A histidine in a loop near the start of the chain marked one side of our site, with a pair of helical phenylalanines close by. The target was a BrnT family toxin from Pseudomonadota, and the binder was a nanobody, numbered here sequentially rather than by an antibody scheme. Nothing was measured in a lab: every structure and outcome was a computed prediction.

The target sequence: MPKIDYGHTTFEWDDAKNASNKLKHKVSFEAALTVFFDQNHLTQTDFVKDAEQRWRTIGMAENTLILFIGHLVYDDDGTEVIRIITARKATAHERKEYYGNH

The starting nanobody: EVQLQESGGGLVQAGGSLRLSCAASGRTVSRPAMGWFRQAPGKEREFVAEINLLNGATYYADSVKGRFTISRDNAKNTVYLQMNSLKPEDTAVYYCAAKDILSNRWAYWGQGTQVTVSS

Co-folded model of the target and the binder:
Amino acid sequence: MPKIDYGHTTFEWDDAKNASNKLKHKVSFEAALTVFFDQNHLTQTDFVKDAEQRWRTIGMAENTLILFIGHLVYDDDGTEVIRIITARKATAHERKEYYGNH
Amino acid sequence: EVQLQESGGGLVQAGGSLRLSCAASGRTVSRPAMGWFRQAPGKEREFVAEINLLNGATYYADSVKGRFTISRDNAKNTVYLQMNSLKPEDTAVYYCAAKDILSNRWAYWGQGTQVTVSS
């Protein structure tokens, strides 16, 4: 699984998952990662699956869409890594959550 | 932990210029932004400037707009604060800071560098 350094942040994903996410949600993980650089993004714990903490991040991508991103966060030998699992347009409720925090 | 080290502070006369540097080292952490804060004696630490490390967008406190410029050199993991037209009111300890991507808060701080502007 390749790691991608972008803006001093390390991202990774499964390439097959990125392809299926693009077909299903019309969002690529390359576009989604820009959300983490939105000055106003929100990151929260989401749920635990298979003993792994899942996180949710809501924010504005460079293409100006408000996205929801499901991801993991882990430490790889002193490097913090964000693993993107899913990305999609935010729901109306999630957009209200985003705007209600600014 | 990421380590932040400021340099470039000193004594300068009003109207002068200084350039501060902040080098980041240590653990590679996700940081969407870096910035500068300052604290004068007896005052609260205040925001000065911020730069987005993806797209280079900048933000400034009103008190420094037009006089200060934040910039970056991603290859050197360094951000800079160019301070022009300095005033005695700019006298403070200047701190470099970095945001934590998970909390989206200023979580990492340098030890500070003294800037003194004399009349």

In the starting model, the binder's CDR1 lay along target H8, T9 and the stretch from G78 to E80. CDR2 covered target Y6, T34 and F37, while CDR3 reached hydrophobic residues around target F36 and hydrogen-bonded to Q39 and H41. Each variant was made by editing the best binder so far, the current lead.

We began with P32L in CDR1, and the predicted change in binding was a large decrease. The proline had rested against target F37, and with leucine there was no reliable pose. The longer side chain may not have fitted beside that ring.

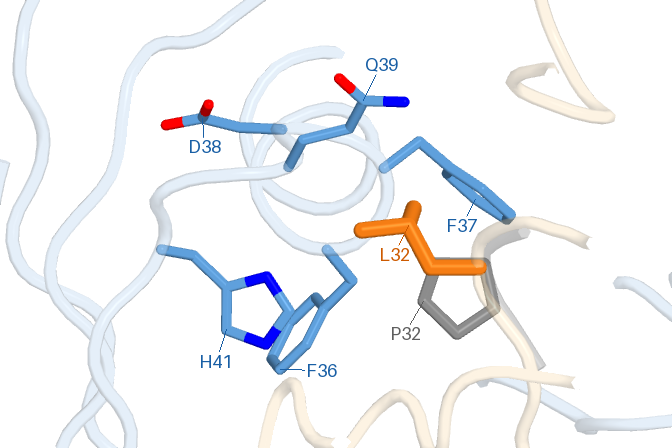
P32L near target F36, F37 and Q39, with the old side chain in gray, the new one in orange and target residues in blue. Throughout, dashed lines are the polar contacts of just the one model drawn; the description keeps to bonds found in a majority of the models.

I101F with L102S, both in CDR3, was predicted to weaken binding greatly. Binder I101 had packed against target F36 and I82, and L102 against target W55 and V73. The variant found no convincing placement. Added bulk at one position or lost hydrophobic surface at the other could have been responsible.

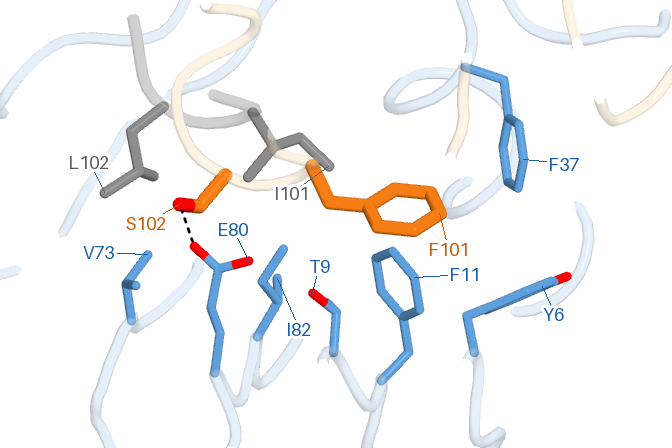
I101F and L102S with target F37, V73 and I82.

L54V with N104T was expected to bind far worse than the current lead. In CDR2, L54 had covered target Y6, T34 and F37. In CDR3, N104 had leaned on target H41 and hydrogen-bonded to the backbone of Q39 and H41. No dependable complex emerged, perhaps because these shorter, branched replacements could not reach their partners.

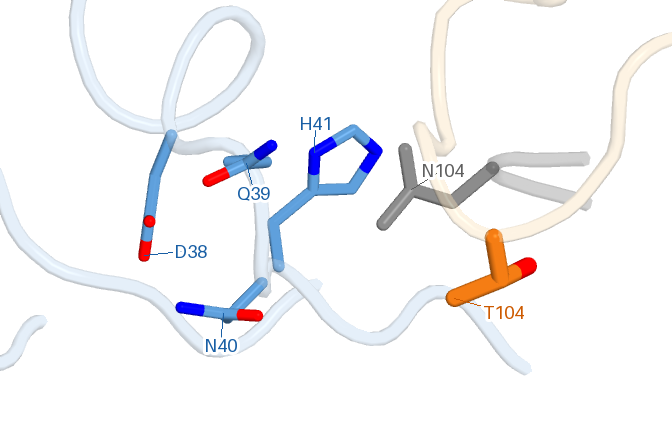
N104T overlaid on the earlier pose, beside target Q39, N40 and H41.

According to the prediction, R31I in CDR1 bound far better, and it became the current lead. Like the arginine, isoleucine packed against target H8, and its backbone added a hydrogen bond to target T9, although framework N74 lost its bond to H8. A less flexible, uncharged side chain may have helped the loop settle.

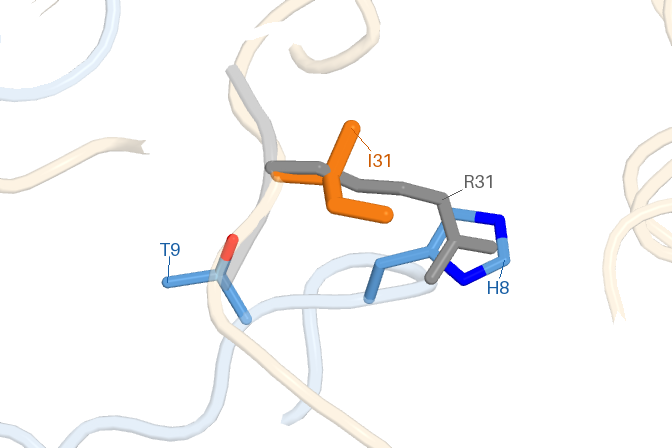
R31I beside target H8 and T9.

I31T with D100H was a probable impairment in the model. T31 kept the isoleucine's contacts and added a backbone hydrogen bond with target H8. In CDR3, D100 had lacked a steady partner, whereas H100 bonded to target E80. These extra bonds did not explain the decline, and the lead stayed.

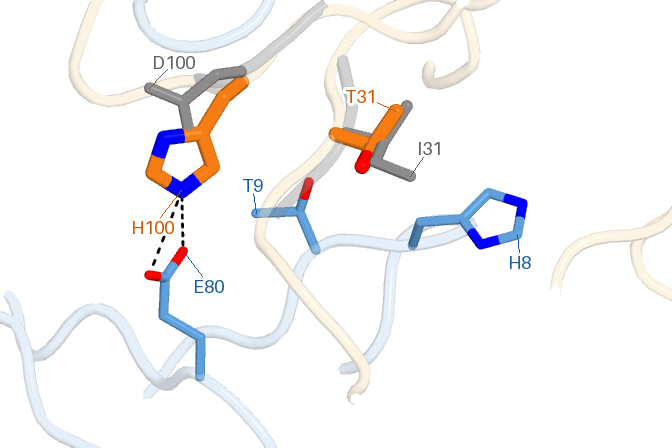
I31T and D100H with target H8, T9 and E80.

For V29S in CDR1, predicted affinity was much lower than the current lead's. The valine had only grazed target H8 and E80, yet the variant could not be placed with confidence. Such light contacts offered little explanation.

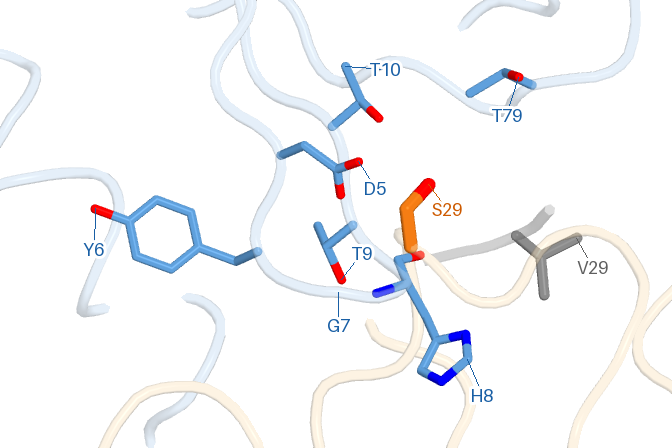
V29S overlaid on the earlier pose, near target H8, T9 and T79.

With P32S, the computed change in binding was an increase, and this edit was carried forward. Serine still sat against target F37. Elsewhere, binder R27 gained a salt bridge with target E80, and S30 stopped packing against target T9. Taken with the leucine result, this suggested that position 32 suited a small residue.

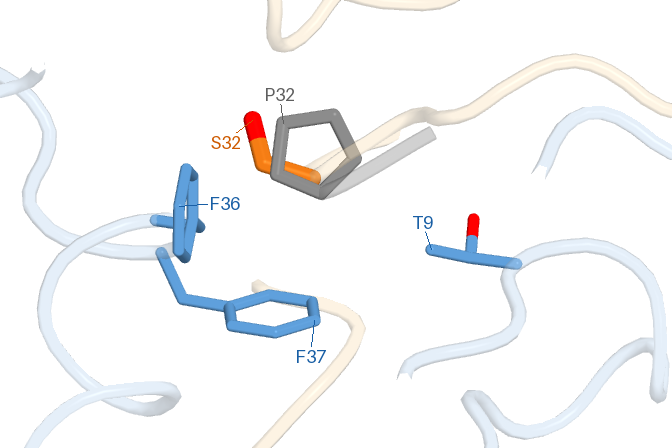
P32S beside target T9, F36 and F37.

K99R with N104Y, both in CDR3, weakened predicted binding severely. K99 had only brushed target Q39, but N104 had bonded to the target backbone, which a bulky tyrosine might struggle to do. With no trustworthy pose, neither edit could be singled out.

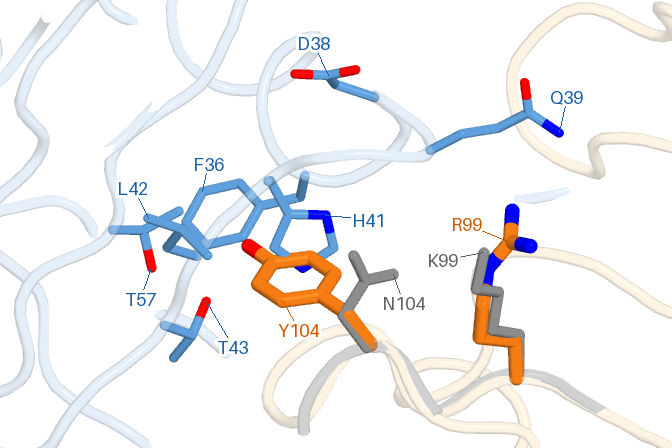
K99R and N104Y overlaid on the earlier pose, near target Q39, H41 and T43.

E50N with I101N was expected to fare far worse than the current lead, and its placement was uncertain. E50 in CDR2 had hydrogen-bonded to target Q39, while I101 had nestled among target T9, F36 and I82. A polar amide was plausibly a poor match for that largely hydrophobic spot.

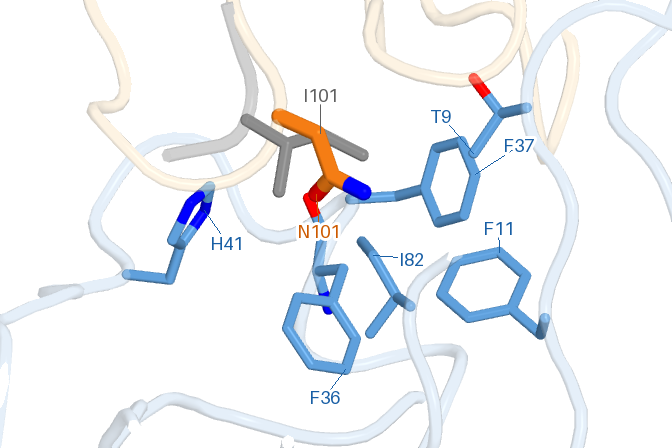
I101N overlaid on the earlier pose, among target T9, F36 and I82.

The prediction had S30H with N104L binding much more poorly, without a settled pose. S30 in CDR1 had hydrogen-bonded to target E80 and touched I82. Histidine may have crowded that space, and leucine at 104 had no amide to offer the backbone of target Q39 and H41.

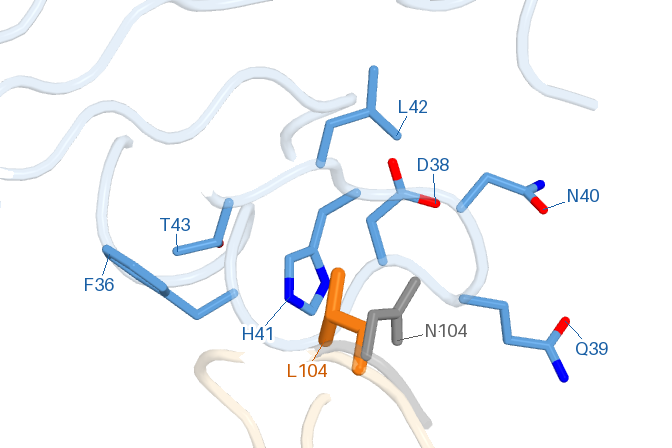
N104L overlaid on the earlier pose, beside target Q39, N40 and H41.

V29S with E50T was a probable improvement in the model and became the current lead. Position 29 remained in faint contact with target H8 and E80, and T50 gave up the bond to target Q39. Binder R27 lost its salt bridges to target D75 and E80, and T28 lost a backbone bond to target G78. Those losses did not explain a gain. Notice that V29S alone had fared badly before P32S was present, so either E50T or the new background may have changed its effect.

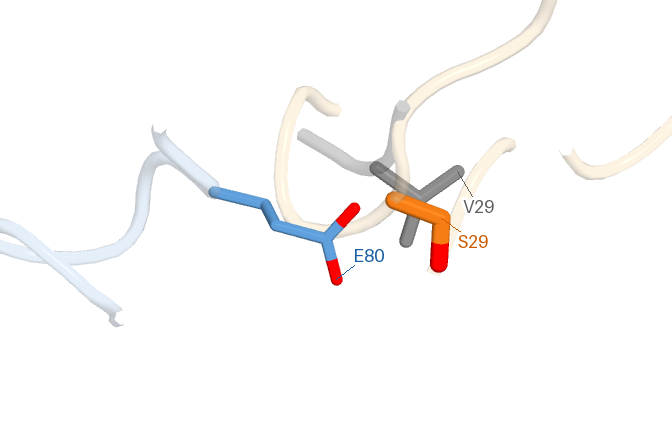
V29S near target E80.

For R27H with N55S, computed affinity was far lower, and no firm pose remained. In the current lead, R27 in CDR1 formed a salt bridge with target D5, bonded to T10 and the E80 backbone, and packed against T79. N55 in CDR2 only skimmed target E62. Histidine, shorter and usually neutral, seemed the likelier cause, though it was not tested alone.

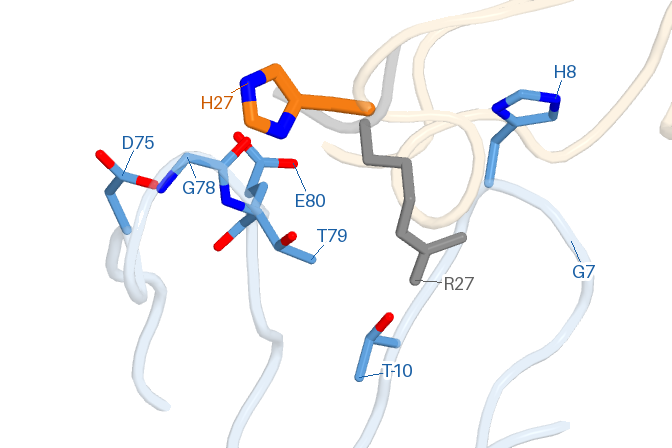
R27H overlaid on the earlier pose, near target T10, T79 and E80.

S30L brought essentially no change in predicted binding, so the lead kept its serine. That residue had touched target T9 and hydrogen-bonded to E80, whereas leucine packed against target E80 and I82. Nonpolar contact apparently made up for the lost bonds.

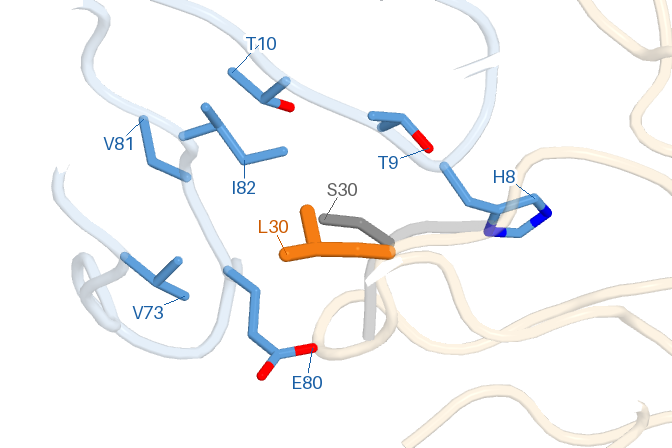
S30L among target T9, E80 and I82.

L53G with L54G, in CDR2, was predicted to weaken binding sharply. L53 had made little contact, but L54 had covered target Y6, T34, F37 and E62. The glycines only grazed the surface. CDR1 also rearranged, gaining contacts with target D75 and T9 while S30 lost its bonds to E80 and I31 left H8. Stripping away the hydrophobic cover and loosening the loop probably both mattered.

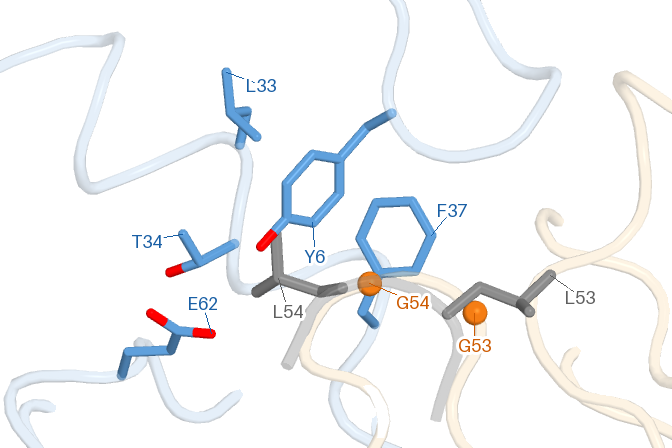
L53G and L54G with target Y6, T34, F37 and E62.

I31F with R105T was predicted to bind better than the current lead, and it took over that role. F31 kept the packing against target H8 and the bond to T9, and added a backbone bond with H8. Position 105 in CDR3 had no lasting target contact before or after. An aromatic ring beside the histidine was an appealing explanation, but the credit could not be divided between the edits.

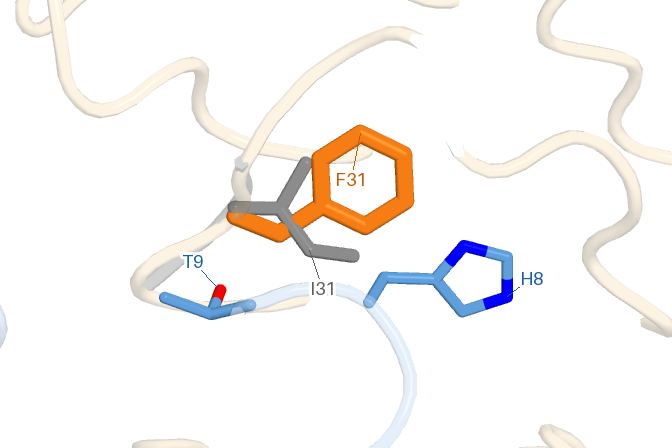
I31F beside target H8 and T9.

According to the prediction, N104R bound far worse, with no credible pose. Here position 104 changed alone, so the loss belonged to that edit. Asparagine's short amide apparently matched the backbone of target Q39 and H41 in a way that a long, charged arginine could not.

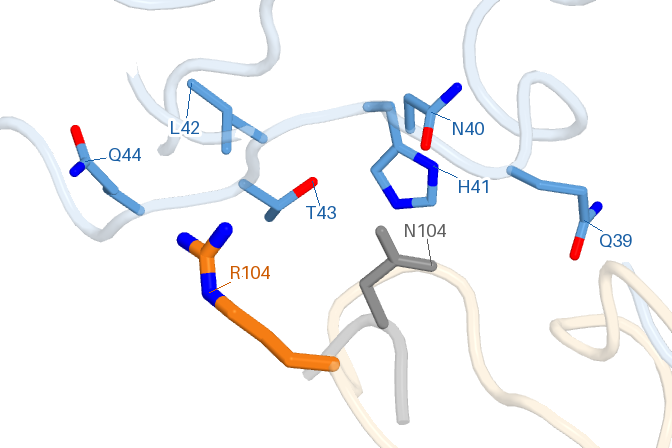
N104R overlaid on the earlier pose, beside target Q39, N40 and H41.

S29H with N104L was a probable impairment in the model, and a large one. S29 had lain only lightly against target H8 and E80, while leucine again removed the amide that bonded to target Q39 and H41. The complex could not be positioned reliably, as with the other replacements of N104.

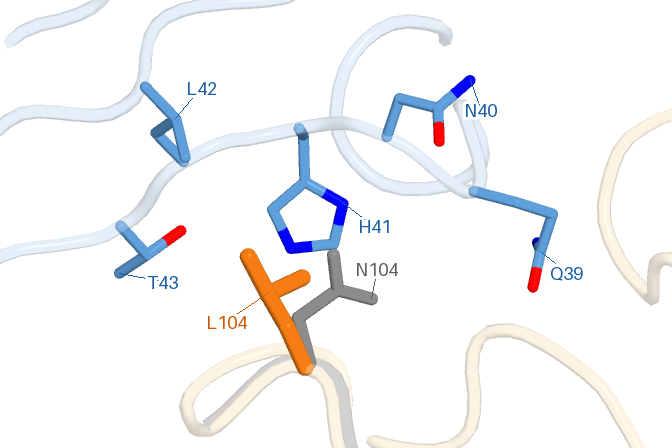
N104L overlaid on the earlier pose, near target Q39, H41 and L42.

For R27Y with T28D, both in CDR1, predicted affinity was much lower. R27 had engaged target D5, G7, H8, T10, T79 and E80, but tyrosine kept only the packing against H8. T28 had rested on target G78, whereas D28 hovered near G78 and E80. Binder G26 and F31 also lost their backbone bonds to the target. Trading a positive charge for a negative one probably suited this acidic neighborhood poorly.

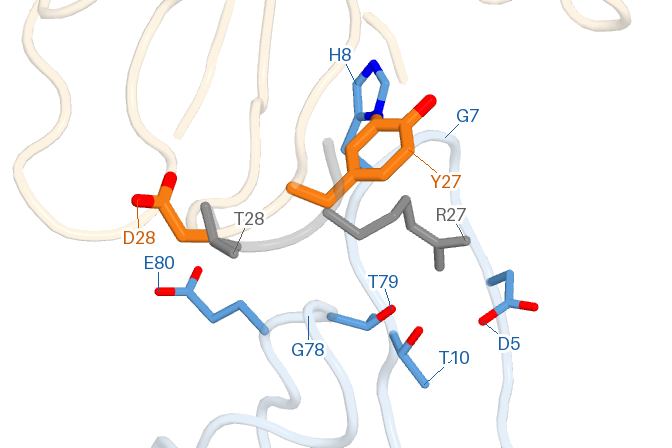
R27Y and T28D with target D5, T10, G78 and E80.

F31Y with I101L gave a large decrease in predicted binding. Y31 still packed against target H8 but lost the backbone bonds to H8 and T9. L101 kept most of the isoleucine's contacts, exchanging target I82 for F37. Binder R27 also let go of target D5 and T10, and G26 lost its bond to H8. Either the added hydroxyl or the altered branching may have shifted the binder.

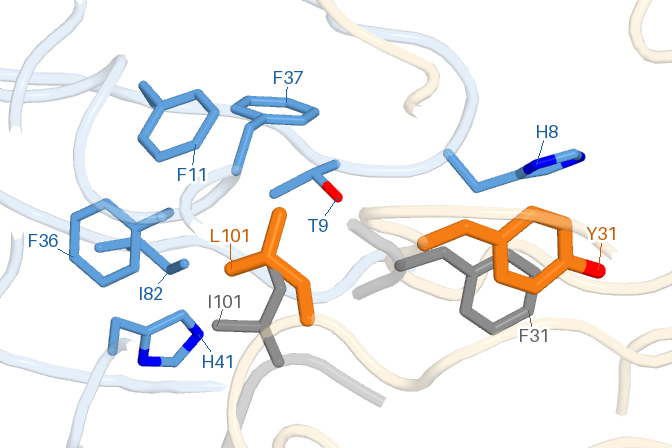
F31Y and I101L with target H8, T9, F36 and I82.

The best design overall therefore carried V29S, R31F, P32S, E50T and R105T. It was predicted to bind far better than the start, with a confidently modelled interface.

Its sequence: EVQLQESGGGLVQAGGSLRLSCAASGRTSSFSAMGWFRQAPGKEREFVATINLLNGATYYADSVKGRFTISRDNAKNTVYLQMNSLKPEDTAVYYCAAKDILSNTWAYWGQGTQVTVSS

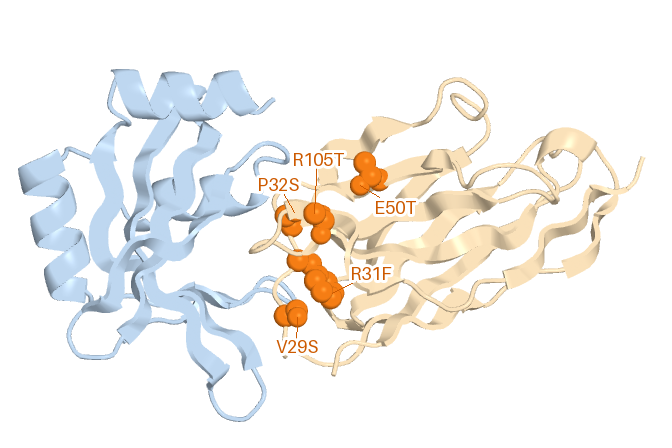
The whole final complex, with the target in pale blue, the binder in pale orange and side chains that differ from the start as orange spheres.

So what did this target want? In CDR1, the predictions favored a hydrophobic residue at 31, isoleucine or phenylalanine, against target H8, with its backbone bonded to T9. They favored arginine at 27, reaching target D5 and T10, and a small serine at 32 beside target F37. Position 30 accepted either serine or leucine, while serine at 29 depended on context.

In CDR2 and CDR3, they favored keeping L54 over target Y6, T34 and F37, I101 against target F36 and I82, and L102 against target W55 and V73, although these were only ever edited in pairs. Asparagine at 104, bonded to the backbone of target Q39 and H41, was present in every variant that held its ground.

The predictions argued against replacing that asparagine or placing leucine at 32. Less certainly, they discouraged removing the charge at 27, adding an acid at 28, or shrinking the hydrophobic side chains of CDR2 and CDR3 or making them polar.